Interviewer: What surface of the target does the binder cover?

Designer: A largely helical, acidic face of a bacterial DUF2695 domain-containing protein, with a small nonpolar patch among the charges. The binder is a nanobody. All structures and binding effects here are computed and would need confirming by experiment.

Interviewer: The target sequence is: MDEKQRKKELTKEFKQKQREAFEQSLPMERVLFEKLFDYLDIKLEENECDDTNKLTREFLTKNKIENNQAVLSWLSENGGYCDCEILANIEEKFD

The starting nanobody is: DVQLQASGGGSVQAGGSLRLSCVASQNLSRYNRVGWYRQVPGSQRERVALIFGSHIFYAGSVEGRFTISRDNAKNSIYLQMNNLKPEDSAVYYCRARRFKSYWGQGTQVTVSS

Here is the predicted structure of the unmutated complex.
């Protein structure tokens, strides 16, 4: 195995561990985050973001998420303080 | 579906300026998120600038030097890049998004020291 192949394999392993850590950090199921992003896309097309997480709070209530505060805290720690920041900064982490 | 055509890349000395343009094949006003991303070989594509409704976001490394704008009448997205650094060398891609993302083919920017 040459030097380039070894570096490629180490980089792949590092990225895999990062993805696994991210998945383990999620405060709710991945599918619920995907539904949240779809909800925000629809709502923010109808109305501009008011610089709050109001729409996200509405989603969590409608979907009866048991620990809304843990989800909201996780979102803000990851750069989603408002609904548009959640789409701008957080959705691409799920790519 | 929209097709995006990016242009304006090239070679420039450090400290120089370039203006990137991205032309959409149809009504750009439909897309509430438009942006520019860049990628060097072997790295993840990174967001450089984003217009999201009335909000504008920049990567920290380009803030104060780059300006994104859009002109819906011309179906165009622009990136004015001033005080360019060798670290800004990359392929730059424009993106338009409404639920689904559409990407341009990219334009190469090369900044020599």
């Amino acid at each position: 195995m040459d030097e380039k192949q070894r570096k490629k394999e180490l980089t792949k392993e590092f990225k895999q561990k990062q993805r696994e850590a991210f998945e383990q950090s999620l405060p709710m199921e991945r599918v619920l985050f995907e539904k949240l992003f779809d909800y925000l896309d629809i709502k923010l097309e109808e109305n501009e973001c008011d610089d709050t997480n109001k729409l996200t709070r509405e989603f969590l209530t409608k979907n009866k998420i048991e620990n809304n505060q843990a989800v909201l805290s996780w979102l803000s720690e990851n750069g989603g303080y408002c609904d548009c920041e959640i789409l701008a900064n957080i959705e691409e982490k799920f790519d | 579906d929209v097709q995006l055509q990016a242009s304006g890349g090239g070679s420039v000395q450090a400290g120089g300026s370039l203006r990137l343009s991205c032309v959409a094949s149809q009504n750009l006003s439909r897309y509430n998120r438009v942006g520019w991303y860049r990628q060097v070989p072997g790295s993840q594509r990174e967001r450089v600038a984003l217009i999201f409704g009335s909000h504008i976001f920049y990567a920290g490394s380009v803030e104060g030097r780059f300006t994104i704008s859009r002109d819906n009448a011309k179906n165009s997205i622009y990136l004015q890049m001033n005080n360019l650094k060798p670290e800004d060398s990359a392929v730059y891609y424009c993106r338009a998004r409404r639920f689904k993302s559409y990407w341009g083919q990219g334009t190469q920017v090369t900044v020599s020291s």

With each chain numbered sequentially, the first trial is S54R. How does it fare?

Designer: It is predicted to be neutral. The binder's Ser54, in CDR2, hydrogen-bonds to the target's Glu48. Arginine instead forms salt bridges with Glu48 and Asp51 and a hydrogen bond to the Cys49 backbone. These loop contacts bring no net gain, so the start remains the running best.

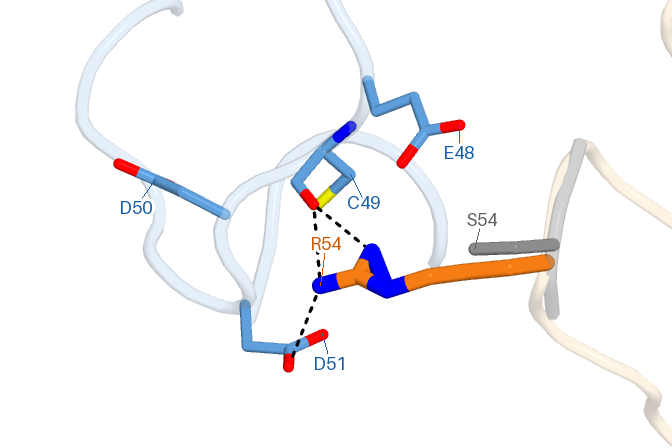
S54R near target Glu48, Cys49, Asp50 and Asp51, with the old side chain gray, the new one orange and target residues blue. The close-ups each come from a single predicted structure, whose polar contacts are dashed; the text follows the consensus of the predictions, so the two can differ.

Interviewer: What about H55M, next door?

Designer: That swap is predicted to be beneficial and joins the running best. Methionine keeps histidine's packing against the target's Cys84 but gives up its hydrogen bond to Asp51. Elsewhere, Ser54 lets go of Glu48, while the binder's Asn32 gains a hydrogen bond to target Asp41 and its Arg95 a salt bridge to target Asp95. A flexible side chain may let the binder settle differently.

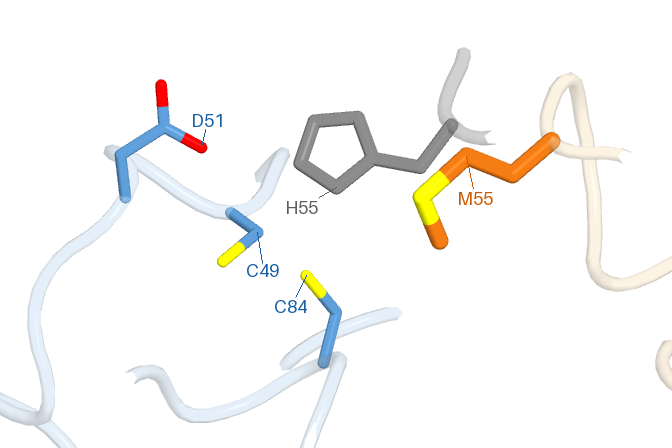
H55M with target Cys49, Asp51 and Cys84.

Interviewer: And R95Q, in CDR3?

Designer: It is predicted to be strongly deleterious. Glutamine lacks the charge for that salt bridge with the target's Asp95, and the variant has no reliable placement on the target. The charge pair probably helps anchor CDR3.

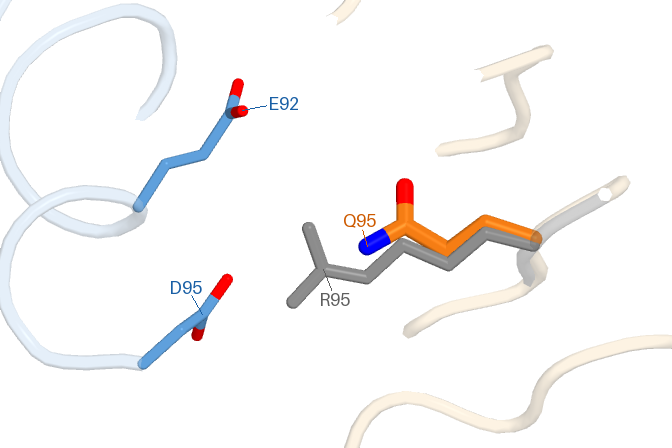
R95Q laid onto the earlier design's pose, with target Glu92 and Asp95.

Interviewer: What does R97F do?

Designer: This too is predicted to be strongly deleterious. Arg97, also in CDR3, lies against the target's Glu91 and forms a salt bridge with it. With phenylalanine, no convincing complex emerges. A ring offers bulk but cannot pair with a carboxylate as arginine does.

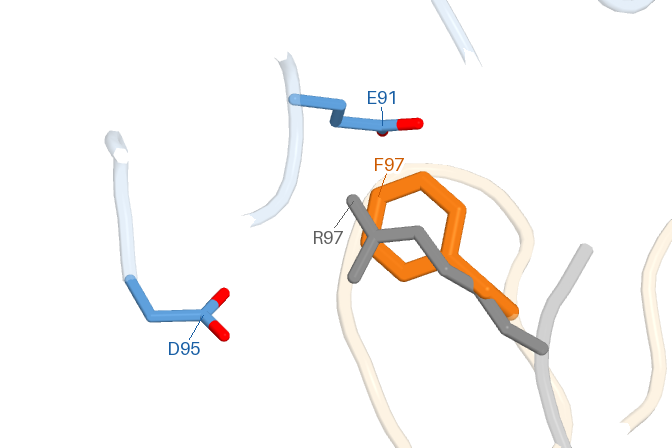
R97F with target Glu91 and Asp95.

Interviewer: How about F99N?

Designer: The predicted effect is severely deleterious. Phe99 in CDR3 rests against Asp38, Asp41 and Ile42 on a target helix, and its backbone hydrogen-bonds to Asp41. Asparagine leaves the binding mode uncertain, probably because it is too small to cover that surface.

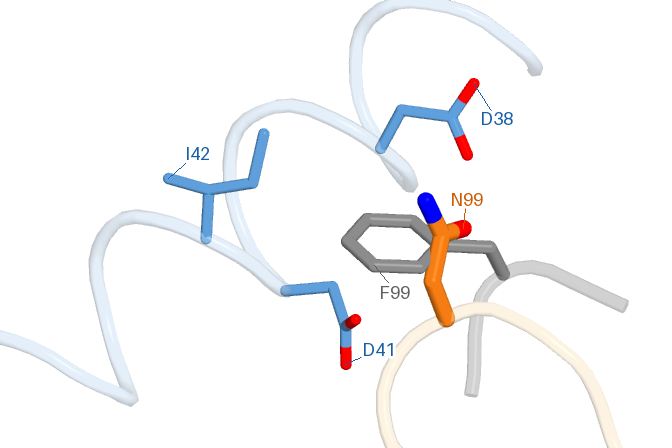
F99N with target Asp38, Asp41 and Ile42.

Interviewer: Back in CDR2, what happens with F52Y?

Designer: It is predicted to be strongly deleterious. Phe52 sits on the target's nonpolar Cys84 and Leu87. Tyrosine adds only a hydroxyl, yet no trustworthy pose remains. The patch may have neither room nor a partner for that group.

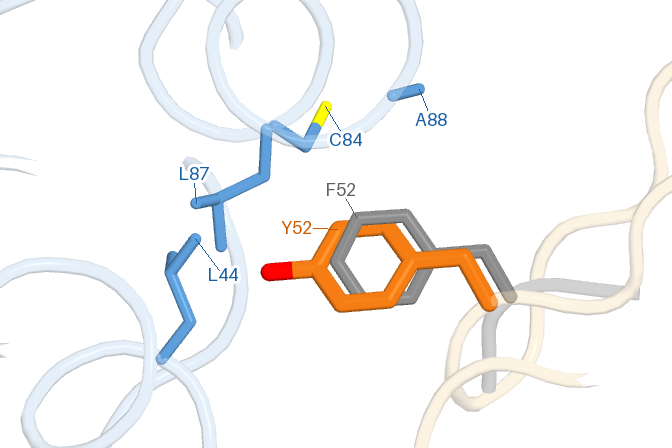
F52Y with target Leu44, Cys84, Leu87 and Ala88.

Interviewer: And N32R, in CDR1?

Designer: The swap is predicted to be deleterious, though less severely. Asn32 hydrogen-bonds to the target's Asp41, whereas the arginine variant cannot be placed with confidence. Despite the nearby acids, arginine may be too large here, or crowd the charge of the binder's Arg33, which already pairs with Asp41.

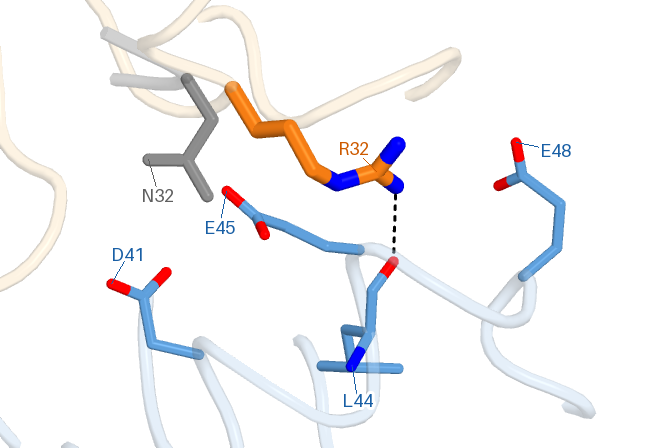
N32R with target Asp41, Leu44, Glu45 and Glu48.

Interviewer: What comes of Y31F?

Designer: It is predicted to be beneficial and is carried forward. Neither ring makes lasting contact with the target from this CDR1 position. The binder's Arg98 does gain a hydrogen bond to the target's Asp41 backbone, so the effect may be indirect, through loop shape.

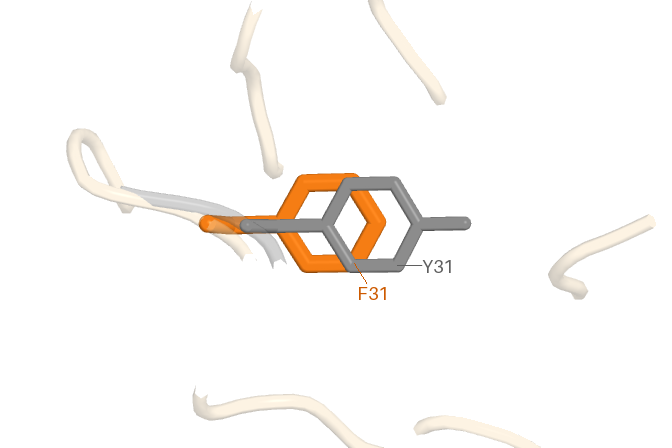
Y31F, with no target residue close enough to draw.

Interviewer: How does F99S compare with that running best?

Designer: It is predicted to be strongly deleterious. Serine is far smaller than the ring covering target Asp38, Asp41 and Ile42, and no dependable pose is found. As with asparagine, lost bulk is the likely cause.

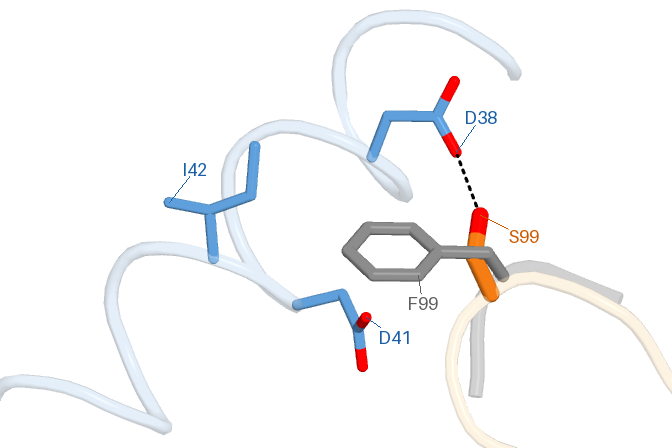
F99S with target Asp38, Asp41 and Ile42.

Interviewer: And F52I?

Designer: A deleterious effect is predicted. Phe52 now touches the target's Cys84, Leu87 and Ala88, and isoleucine keeps only the latter two. The binder's Phe57 picks up Cys84 and Asn32 gains contacts, but Arg98 and Phe99 lose their hold on target Asp41. Being nonpolar seems insufficient without the ring's shape.

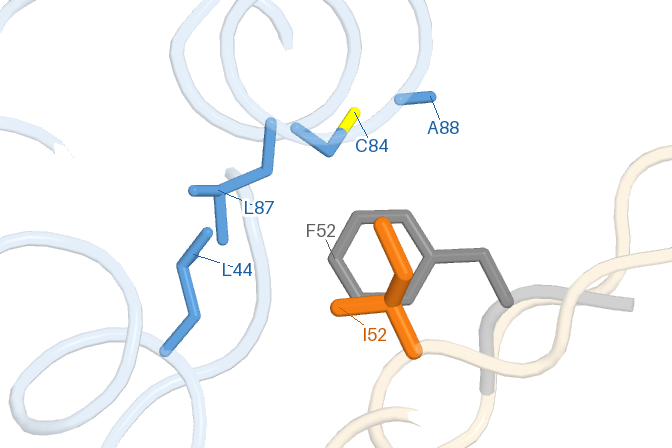
F52I with target Leu44, Cys84, Leu87 and Ala88.

Interviewer: What of F52Y again, now with Phe31 present?

Designer: Once more it is predicted to be strongly deleterious. Phenylalanine's fit on Cys84, Leu87 and Ala88 gives way to an unresolved binding mode, suggesting the hydroxyl is unwelcome in either background.

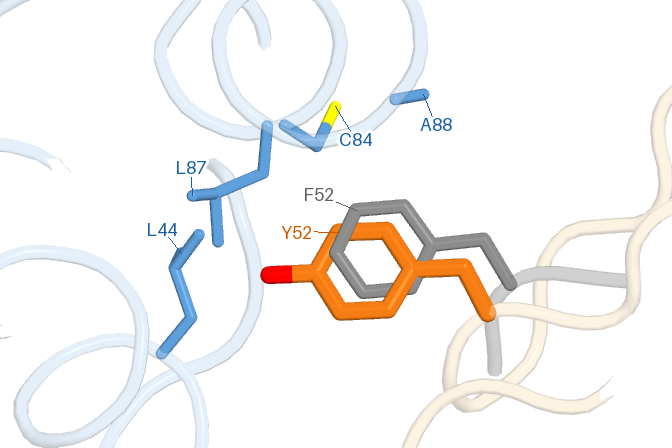
F52Y in the Phe31 background, with target Leu44, Cys84, Leu87 and Ala88.

Interviewer: The next trial pairs R98K with S101G, both in CDR3. What is the outcome?

Designer: Together they are predicted to be beneficial, and both enter the running best. Lysine keeps arginine's salt bridge to the target's Glu45 but loses the hydrogen bond to the Asp41 backbone. Position 101 has no persistent target contact as serine or glycine. The contacts don't explain the gain, and neither swap can be credited alone.

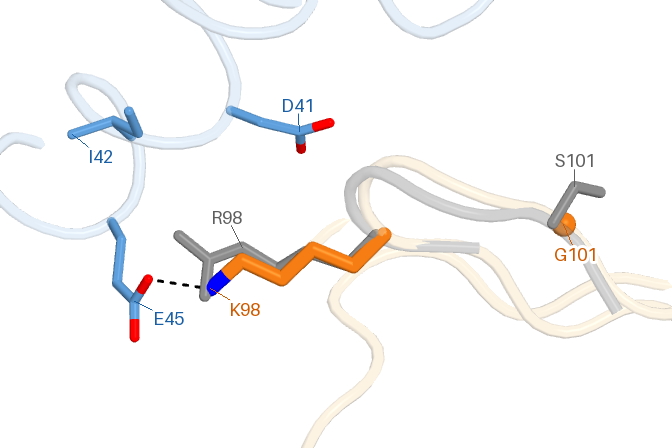
R98K and S101G with target Asp41, Ile42 and Glu45.

Interviewer: What about F99R?

Designer: It is predicted to be neutral, so phenylalanine stays. Arginine loses the Ile42 contact but lies against the target's Phe37, Asp41 and Glu91, and forms salt bridges with Glu34, Asp38 and Glu91. The binder's Arg95 and Lys98 gain salt bridges too. Reach and charge apparently make up for the ring, which the short polar residues do not.

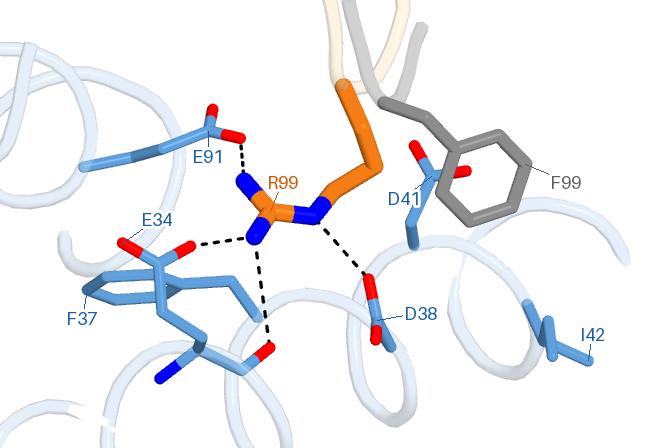
F99R with target Glu34, Phe37, Asp38, Asp41, Ile42 and Glu91.

Interviewer: And S54Y?

Designer: Neutral is the prediction, and serine is retained. By now Ser54 has no stable contact with the target, while tyrosine leans against Glu48. As with arginine, extra contact from this position seems to count for little.

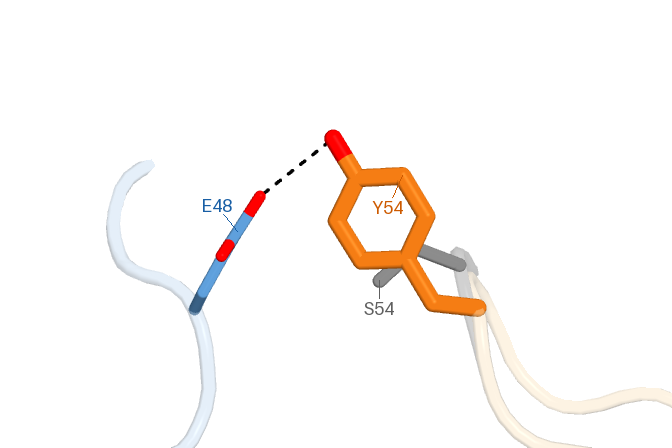
S54Y with target Glu48.

Interviewer: How does R97E fare?

Designer: It is predicted to be strongly deleterious. Arg97 now bridges both Glu91 and Asp95 of the target. Glutamate would face them with a like charge, and no credible pose results. Together with the phenylalanine result, this suggests a need for positive charge.

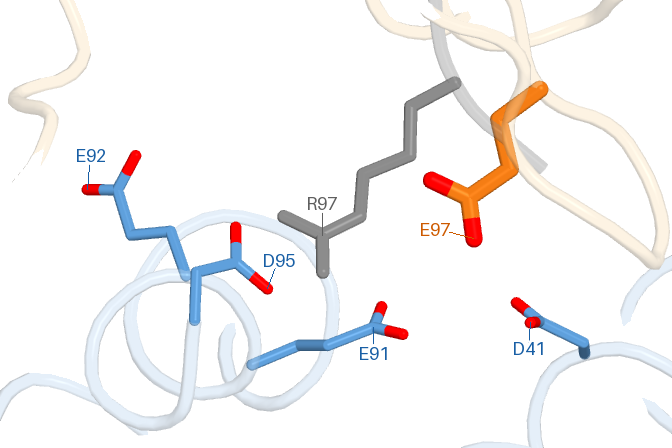
R97E with target Asp41, Glu91, Glu92 and Asp95.

Interviewer: What happens with M55R?

Designer: The swap is predicted to be beneficial and is kept. Arginine preserves methionine's packing on the target's Cys84, adding a salt bridge to Asp51 and a hydrogen bond to the Cys49 backbone. It seems to combine a flexible nonpolar stem with a charged tip suited to the acidic loop.

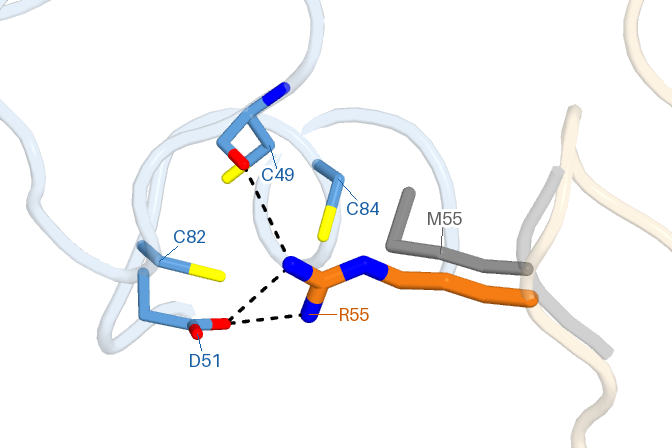
M55R with target Cys49, Asp51, Cys82 and Cys84.

Interviewer: And N32Q?

Designer: It is predicted to be neutral, and asparagine stays. The longer amide trades the hydrogen bond to target Asp41 for one to the Leu44 backbone and touches Glu45, while the binder's Ser54 regains Glu48. The exchange appears even.

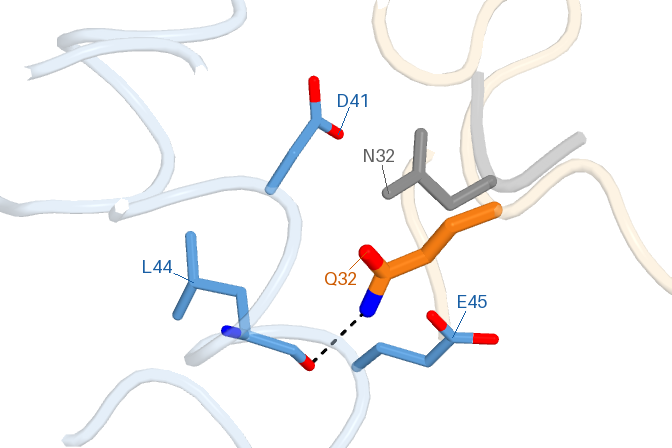
N32Q with target Asp41, Leu44 and Glu45.

Interviewer: Which design comes out best overall?

Designer: The one carrying Y31F, H55R, R98K and S101G. It is predicted to be far better than the start, although its modelled interface is only moderately certain.

Its sequence is: DVQLQASGGGSVQAGGSLRLSCVASQNLSRFNRVGWYRQVPGSQRERVALIFGSRIFYAGSVEGRFTISRDNAKNSIYLQMNNLKPEDSAVYYCRARKFKGYWGQGTQVTVSS

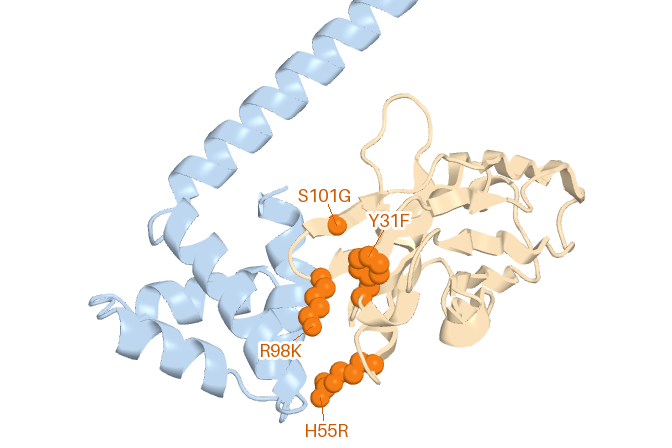
The final complex, with the target pale blue, the binder pale orange and side chains that differ from the start as orange spheres.

Interviewer: So what does this target want from a binder?

Designer: The predictions favor a nonpolar contact surrounded by well-placed positive charges. The binder's Phe52 covers target Leu44, Cys84 and Leu87, with Leu50 and Phe57 on Ala88. Arg95 and Arg97 hold the target's Asp95, Arg97 also holds Glu91, Lys98 meets Glu45, and Arg55 reaches Asp51. Position 99 needs a large side chain, phenylalanine or arginine, and position 32 accepts either amide. Arg33 and the framework's Tyr37, Gln44 and Arg47 also contact the target, but no trial tests them.

The predictions argue against removing the charge at 95 or 97, putting small polar residues at 99, or replacing Phe52 with tyrosine or isoleucine. Nor do they favor positive charge everywhere on this acidic face: arginine is predicted to be beneficial at 55, neutral at 54 and deleterious at 32.